A mostly β-strand surface that mixes exposed aromatic rings, lysines, glutamates and a glycine-rich stretch poses an awkward chemical problem: a binder must cover the greasy parts without stranding the charges or backbone groups between them. This site belongs to a zinc finger CHC2-type domain-containing protein from the Chryseobacterium group, and the binder is a nanobody.

Target sequence, possibly a single domain: MNCIQFNSISLEEVLLSLGHLPTKQNEKEAWYLNPFANESQASFKINKSLNKWYLFSEGIGGNNTDFMKKYLNASVNEVLFWAEDQNFSSFQNQKFSNNKLENLSKTMRSLK

Starting nanobody: QVQLQESGGGLVQPGGSLRLSCAASGRTDSGYLMSWFRQAPGKEREFVAVAEEDDDDKFYADSVQGRFTVSRDDAKNTVYLQMNSLKPEDTAVYYCAIGSWDSPDESDKYWGQGTQVTVSA

In silico complex, binder last:
Amino acid sequence: MNCIQFNSISLEEVLLSLGHLPTKQNEKEAWYLNPFANESQASFKINKSLNKWYLFSEGIGGNNTDFMKKYLNASVNEVLFWAEDQNFSSFQNQKFSNNKLENLSKTMRSLK
Amino acid sequence: QVQLQESGGGLVQPGGSLRLSCAASGRTDSGYLMSWFRQAPGKEREFVAVAEEDDDDKFYADSVQGRFTVSRDDAKNTVYLQMNSLKPEDTAVYYCAIGSWDSPDESDKYWGQGTQVTVSA
Repeated sequence: MNCIQFNSISLEEVLLSLGHLPTKQNEKEAWYLNPFANESQASFKINKSLNKWYLFSEGIGGNNTDFMKKYLNASVNEVLFWAEDQNFSSFQNQKFSNNKLENLSKTMRSLK
Repeated sequence: QVQLQESGGGLVQPGGSLRLSCAASGRTDSGYLMSWFRQAPGKEREFVAVAEEDDDDKFYADSVQGRFTVSRDDAKNTVYLQMNSLKPEDTAVYYCAIGSWDSPDESDKYWGQGTQVTVSA
């Protein structure tokens, strides 16, 4: 798995895999208690269409890779190794749909 | 570069009101979040309020919920903080900040110099 593939996985699914559930949500966004610290206020938001998060208590945000780097205090490579082992359902569904095209996609993604 | 200038701080009695302004100048792309933080003497800086580009999307710290209102004028690149029912514990330097959904660390955030708010009898 590479960063492009990991960042395409629903951030809701990533958060669920870590045991985080939204306190409030609708079709566009979801709010969570801060997954990085023990706070009583839901200061963490995801934008579902962007597939990105924002932590209002610190004024930072990013993609799935940025989230997991902070959450695990880990390198990009360590995050991608972790992600490969999680069996994300949205990633598995994409793999089944794209079996015939996977070699072409790997070749094009090896750059950046 | 983005430069931020806060104004509107001052001395006010408990129960009073103040309105803070923060004007942004320089490059201000769409998708920026404009927020307010505050720092009391001897304490860590804490979040107060944030407004996304859409003035309807706002979030407040529990300590100010119902008393403070954040708003934006995107044509002027300005964020406001209307502070009502002020209490002595609201005494702090108030900072304006700009971040984005692509700002994964503190170095990507722009801060103002701060404006002092003092609530005392």

Numbering runs sequentially along each chain, not by an antibody scheme. Nothing here is measured in a lab: every structure and outcome is a computed prediction. Swaps are always in the binder, and each variant is compared with the current lead, initially the starting nanobody.

Does Trp101→Pro + Asp102→Ala + Asp105→Phe compromise predicted binding? Yes, severely. In the lead's CDR3, Trp101 lies against the target's Lys45, Asn47, Leu50 and Lys52 to Tyr54, with a backbone hydrogen bond to Gly62. Asp102 forms a salt bridge with target Lys52, and Asp105 grazes Ile60. The variant cannot be placed reliably. Losing the broad indole ring is a plausible cause, though the swaps are not separated.

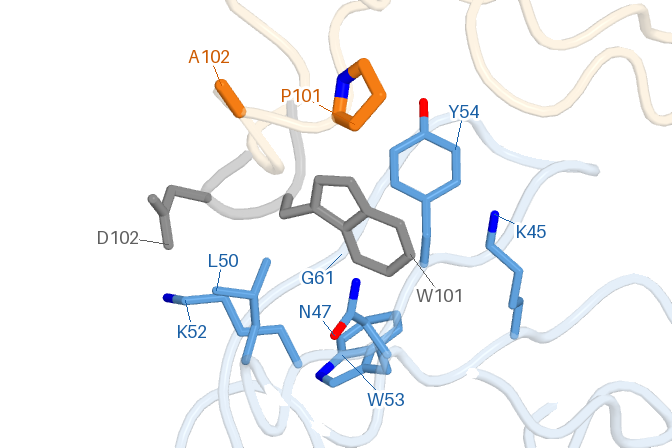
Trp101→Pro and Asp102→Ala near target Lys45, Lys52 and Tyr54, with old side chains gray, new ones orange and target residues blue. The close-ups each come from a single predicted structure, whose polar contacts are dashed; the text follows the consensus of the predictions, so the two can differ.

Would Tyr32→Ser + Lys109→Tyr be preferred for engaging the target? No, the current lead is predicted to bind better. Tyr32 in CDR1 has no lasting target contact, whereas Lys109 in CDR3 hydrogen-bonds to the backbone of target Glu58 and rests against Gly59. The variant has no dependable pose from which to read new contacts.

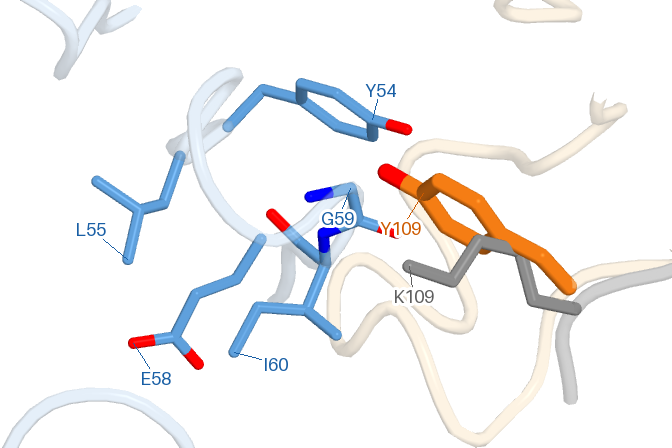
Lys109→Tyr, laid onto the earlier pose, near target Glu58, Gly59 and Ile60.

Does Lys109→Tyr alone favour or disfavour binding? It strongly disfavours it in the model, and the pose is again uncertain. A rigid ring may be unable to reproduce the flexible lysine's reach to the target's Glu58 backbone, at least with the rest of CDR3 as it stands.

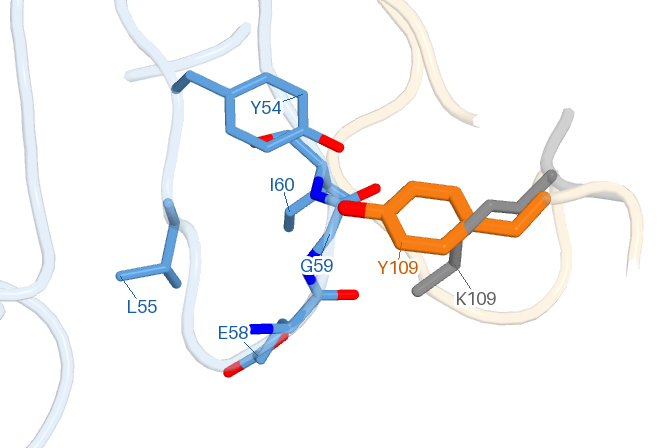
Lys109→Tyr on its own, overlaid on the earlier pose beside target Tyr54, Glu58 and Gly59.

Is binding compromised by Asp57→Asn + Ser100→Thr + Lys109→Tyr? Yes, the predicted loss is large. Asp57 in CDR2 sits near the like-charged target Glu29, and Ser100 in CDR3 only brushes Tyr54. Neutralising the aspartate could ease repulsion, but no trustworthy complex emerges, and the tyrosine swap is damaging enough alone to mask any benefit.

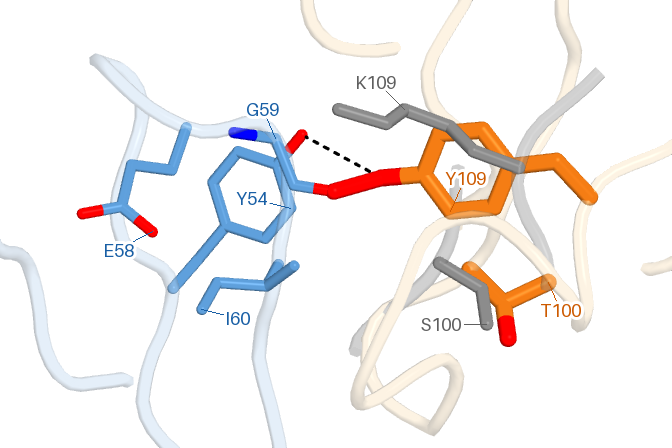
Lys109→Tyr and Ser100→Thr near target Tyr54, Glu58 and Gly59.

Would Asp102→Glu + Asp105→Ser + Lys109→Tyr be the preferred partner? Yes, it is predicted to bind better and becomes the current lead. The pose shifts. Glu102 gives up the salt bridge, instead leaning on target Leu50 and hydrogen-bonding to Lys52 through its backbone. Ser105 skims Gly61, and Tyr109 hydrogen-bonds to the Gly59 backbone.

In the binder's framework, Phe37 now meets target Gly59 and Phe47 meets Glu58 and Gly59. Binder Asp57 escapes Glu29, while Asp62 loses a hydrogen bond to target Gln41 and Trp101 leaves Leu50. The accompanying CDR3 swaps apparently permit a seating that accommodates the tyrosine.

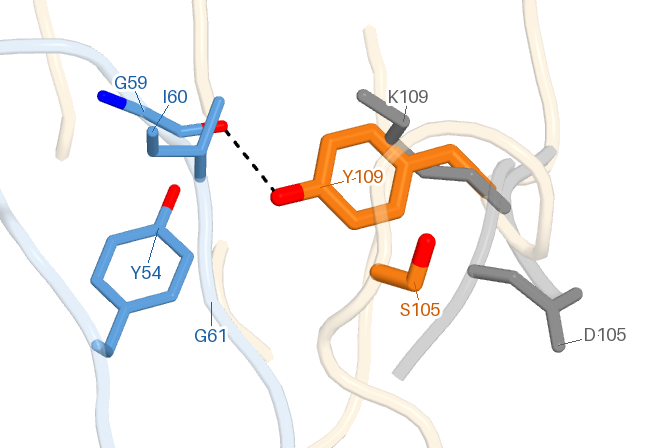
Lys109→Tyr and Asp105→Ser near target Gly59, Ile60 and Gly61, with the old binder laid onto the new pose.

Does Glu53→Gly help or hinder binding? It does neither appreciably in the prediction, and the lead stays. Neither residue at this CDR2 position keeps contact with the target. A salt bridge appears between binder Asp57 and target Lys45, without a clear overall gain.

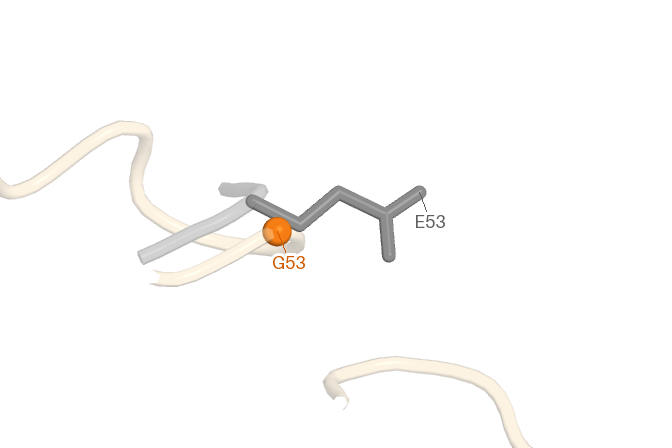
Glu53→Gly, with no target residue close enough to draw.

Does Lys58→Leu compromise binding? No, it is a predicted improvement and is carried forward. Neither side chain engages the target, so contacts do not explain the gain. An indirect effect on CDR2 is possible.

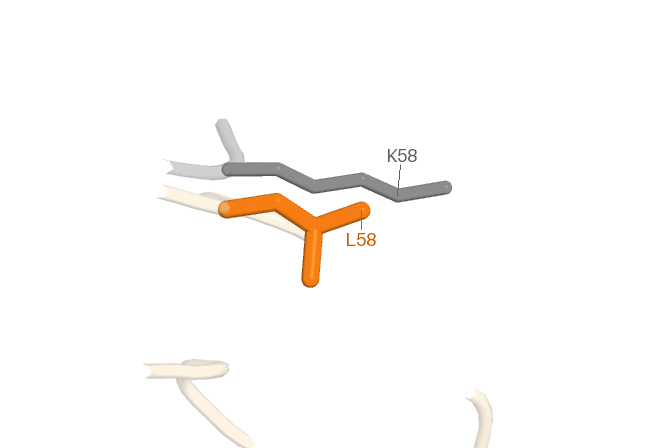
Lys58→Leu, with no target residue within drawing range.

Would Phe59→Tyr + Tyr109→Ile be preferred over the current lead? No, the lead is expected to bind far better. Phe59 in CDR2 nestles against target Trp31, Ser43 and Phe56, where an added hydroxyl might be hard to accommodate. Isoleucine at 109 lacks a side-chain donor for the target's Gly59 backbone. Either could matter, and the variant's placement is unresolved.

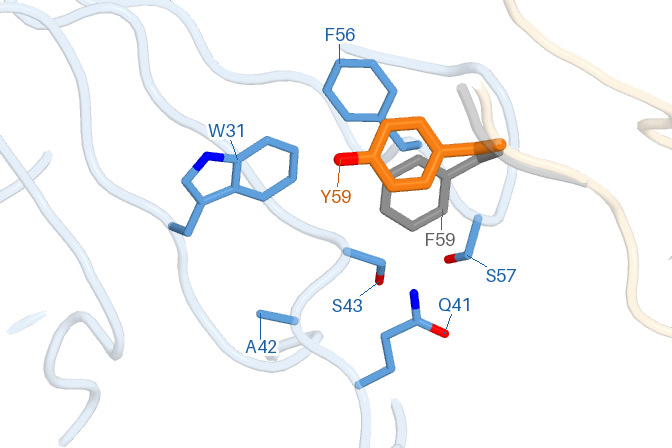
Phe59→Tyr, superimposed on the earlier pose, near target Trp31, Ser43 and Phe56.

Which way does Ser35→Phe + Trp101→Glu move binding? It sharply disfavours it in the model, leaving no credible pose. Ser35 in CDR1 makes no regular target contact, and a bulky ring there could crowd the nanobody itself. Glutamate at 101 might seem suited to the target's Lys45 and Lys52, but it cannot supply tryptophan's broad, flat surface.

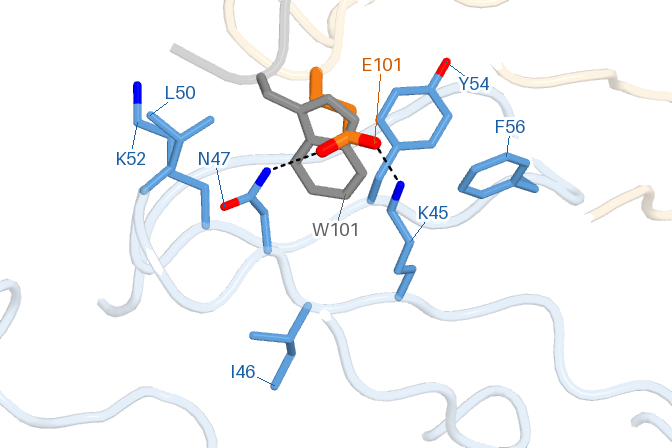
Trp101→Glu amid target Lys45, Asn47, Lys52 and Tyr54.

Does Leu33→Ile + Glu52→Asp + Asp57→Asn weaken the predicted complex? Yes, greatly. In CDR1, Ile33 keeps target Tyr54 but loses Phe56. In CDR2, Asp52 retains both the Lys45 salt bridge and the Phe56 contact, while Asn57 stays against Trp31 but forfeits its own bridge to Lys45. Binder Asp55 also loses Lys45, and Val50 loses Tyr54. Thinner aromatic coverage and weaker charge pairing probably share the blame.

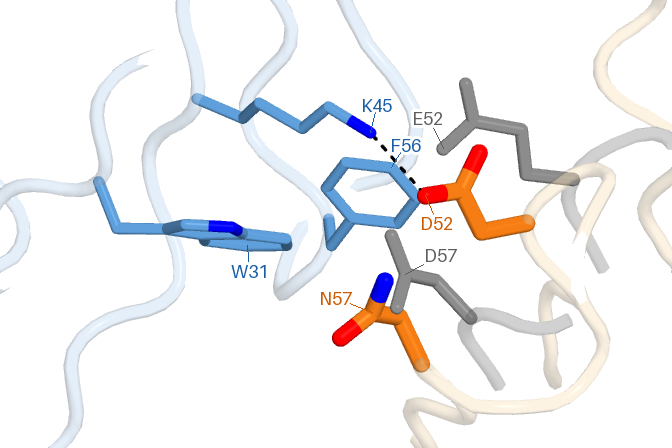
Glu52→Asp and Asp57→Asn beside target Trp31, Lys45 and Phe56.

Would Glu52→Asp + Ser103→Asp engage the target better? No, the current lead is predicted to be far stronger. The swaps shorten an acid that touches target Lys45 and Phe56 and add charge at a CDR3 position with no persistent contact. With no reliable model of the complex, the cause remains open.

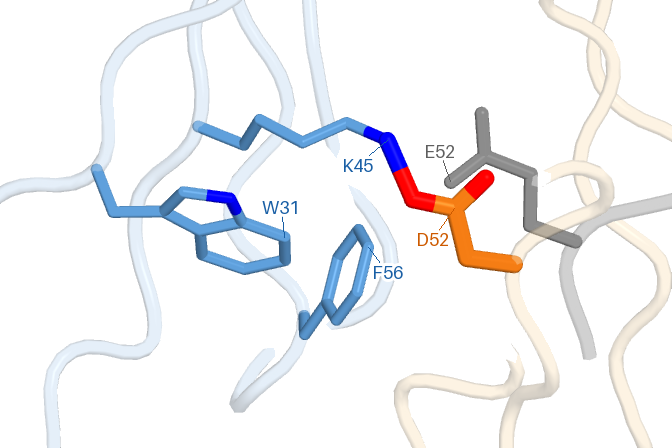
Glu52→Asp near target Trp31, Lys45 and Phe56.

Is Trp101→Thr favourable or unfavourable for binding? It is predicted to be highly unfavourable, and the binder finds no convincing position. This swap isolates the tryptophan, which in the lead spans target Lys45 to Asn47 and Lys52 to Tyr54. Threonine is presumably too small to cover that patch, consistent with the proline and glutamate variants.

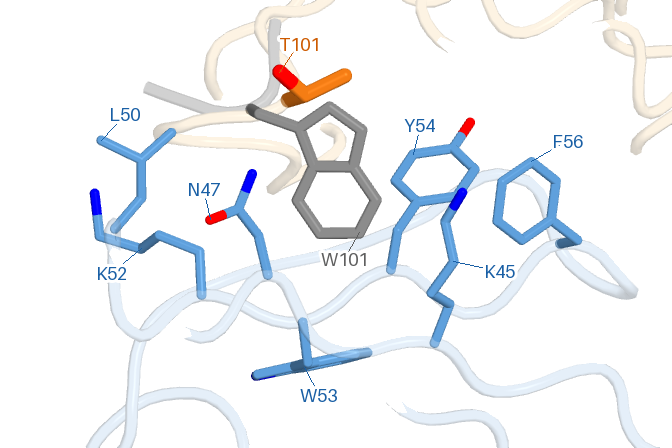
Trp101→Thr, set onto the earlier pose, among target Lys45, Asn47, Lys52 and Tyr54.

Does Ser35→Asn + Glu52→Pro + Glu106→Leu compromise binding? Yes, heavily, according to the model, which cannot settle on a pose. Ser35 has no stable target contact, and Glu106 in CDR3 only grazes target Ile60 and Gly61. Proline at 52 removes the acid beside Lys45 and may distort CDR2, but no swap can be singled out.

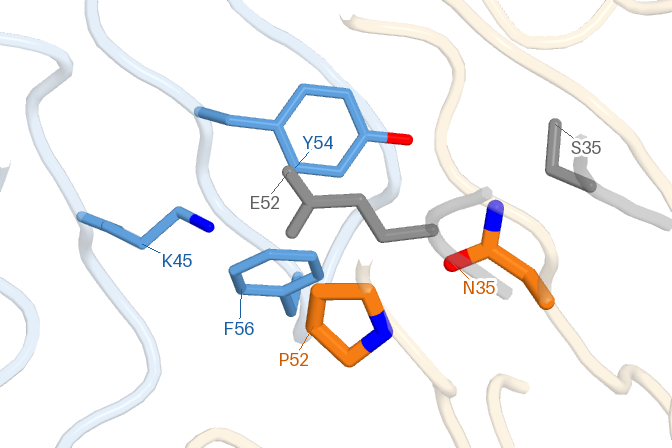
Glu52→Pro and Ser35→Asn near target Lys45, Tyr54 and Phe56.

Would Met34→Val + Glu106→Pro be preferred? Yes, it is predicted to bind better and takes over as the current lead. Position 34 in CDR1 stays clear of the target either way. Pro106 turns a glancing encounter into packing against target Ile60. A nonpolar ring plausibly suits that side chain better than a carboxylate and may stiffen CDR3, though the valine could also contribute.

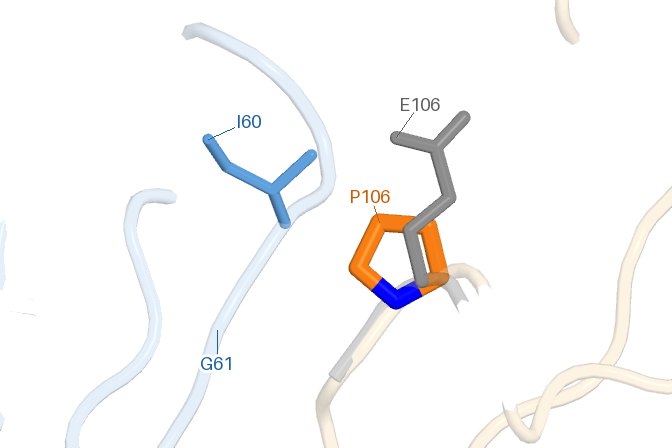
Glu106→Pro beside target Ile60 and Gly61.

Does Tyr32→Ser + Glu52→Asp favour or disfavour binding? It favours it in the prediction, and both swaps are kept. Ser32, like the tyrosine, stays off the target. Asp52 holds on to target Phe56 but loses the Lys45 salt bridge, while binder Trp101 gains contact with Phe56. Closer aromatic packing may outweigh the lost bridge, since binder Asp55 and Asp57 both pair with Lys45. Each swap has appeared in weaker variants, so context seems to matter.

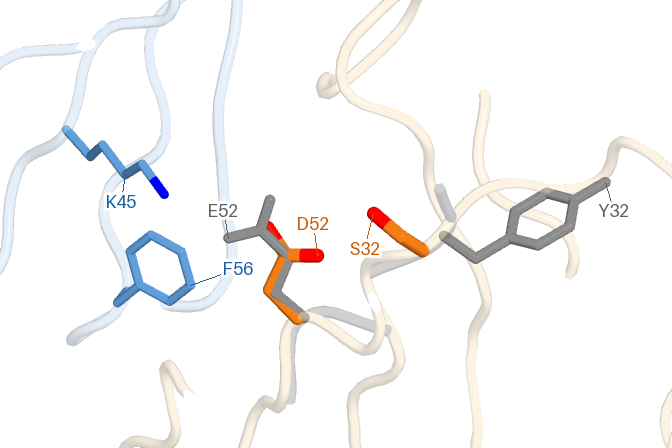
Glu52→Asp and Tyr32→Ser, shown with target Lys45 and Phe56.

Is binding compromised by Asp57→Glu + Phe59→Leu + Pro106→Ala? Yes, the expected loss is large, and no firm pose remains. In the lead, Asp57 touches target Trp31 and Phe56 while pairing with Lys45, Phe59 meets Trp31, Ser43 and Phe56, and Pro106 rests on Ile60. Lengthening the acid and removing both rings may disturb several close fits at once.

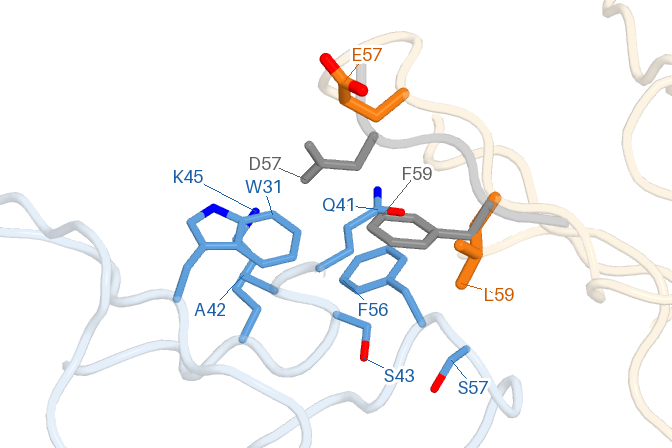
Phe59→Leu and Asp57→Glu, laid over the earlier pose, near target Trp31, Lys45 and Phe56.

The best design overall carries Tyr32→Ser + Met34→Val + Glu52→Asp + Lys58→Leu + Asp102→Glu + Asp105→Ser + Glu106→Pro + Lys109→Tyr. Its interface is confidently modelled, and it is predicted to bind far better than the start.

Final sequence: QVQLQESGGGLVQPGGSLRLSCAASGRTDSGSLVSWFRQAPGKEREFVAVADEDDDDLFYADSVQGRFTVSRDDAKNTVYLQMNSLKPEDTAVYYCAIGSWESPSPSDYYWGQGTQVTVSA

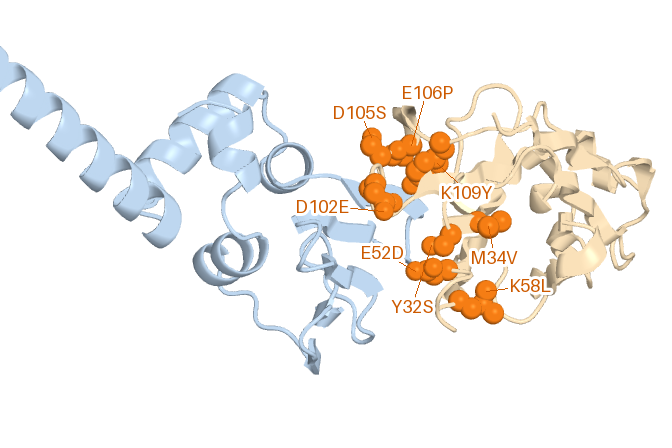
The whole final complex, with the target pale blue, the binder pale orange and side chains that differ from the start as orange spheres.

For this target, the predictions favour a large aromatic at binder position 101, with tryptophan covering the patch around target Lys45, Lys52 and Tyr54. The best design surrounds the target's Trp31, Tyr54 and Phe56 with nonpolar side chains from Leu33, Val50 and Phe59, and offers Lys45 the acids Asp55 and Asp57, even though Asp55 lies near target Glu29. Along the target's Ser57 to Gly62 stretch, it places framework Phe37 and Phe47, Pro104 and Pro106, and the hydrogen-bonding Tyr109, which is favoured only alongside Glu102 and Ser105.

The predictions argue most clearly against replacing Trp101 with a small or charged residue, and against introducing Tyr109 alone. Changes at binder positions 33, 35, 57 and 59 also deserve caution, although they are tested only in combination. An extra salt bridge is no guarantee of gain: the modelled improvements can give one up while adding close nonpolar contact.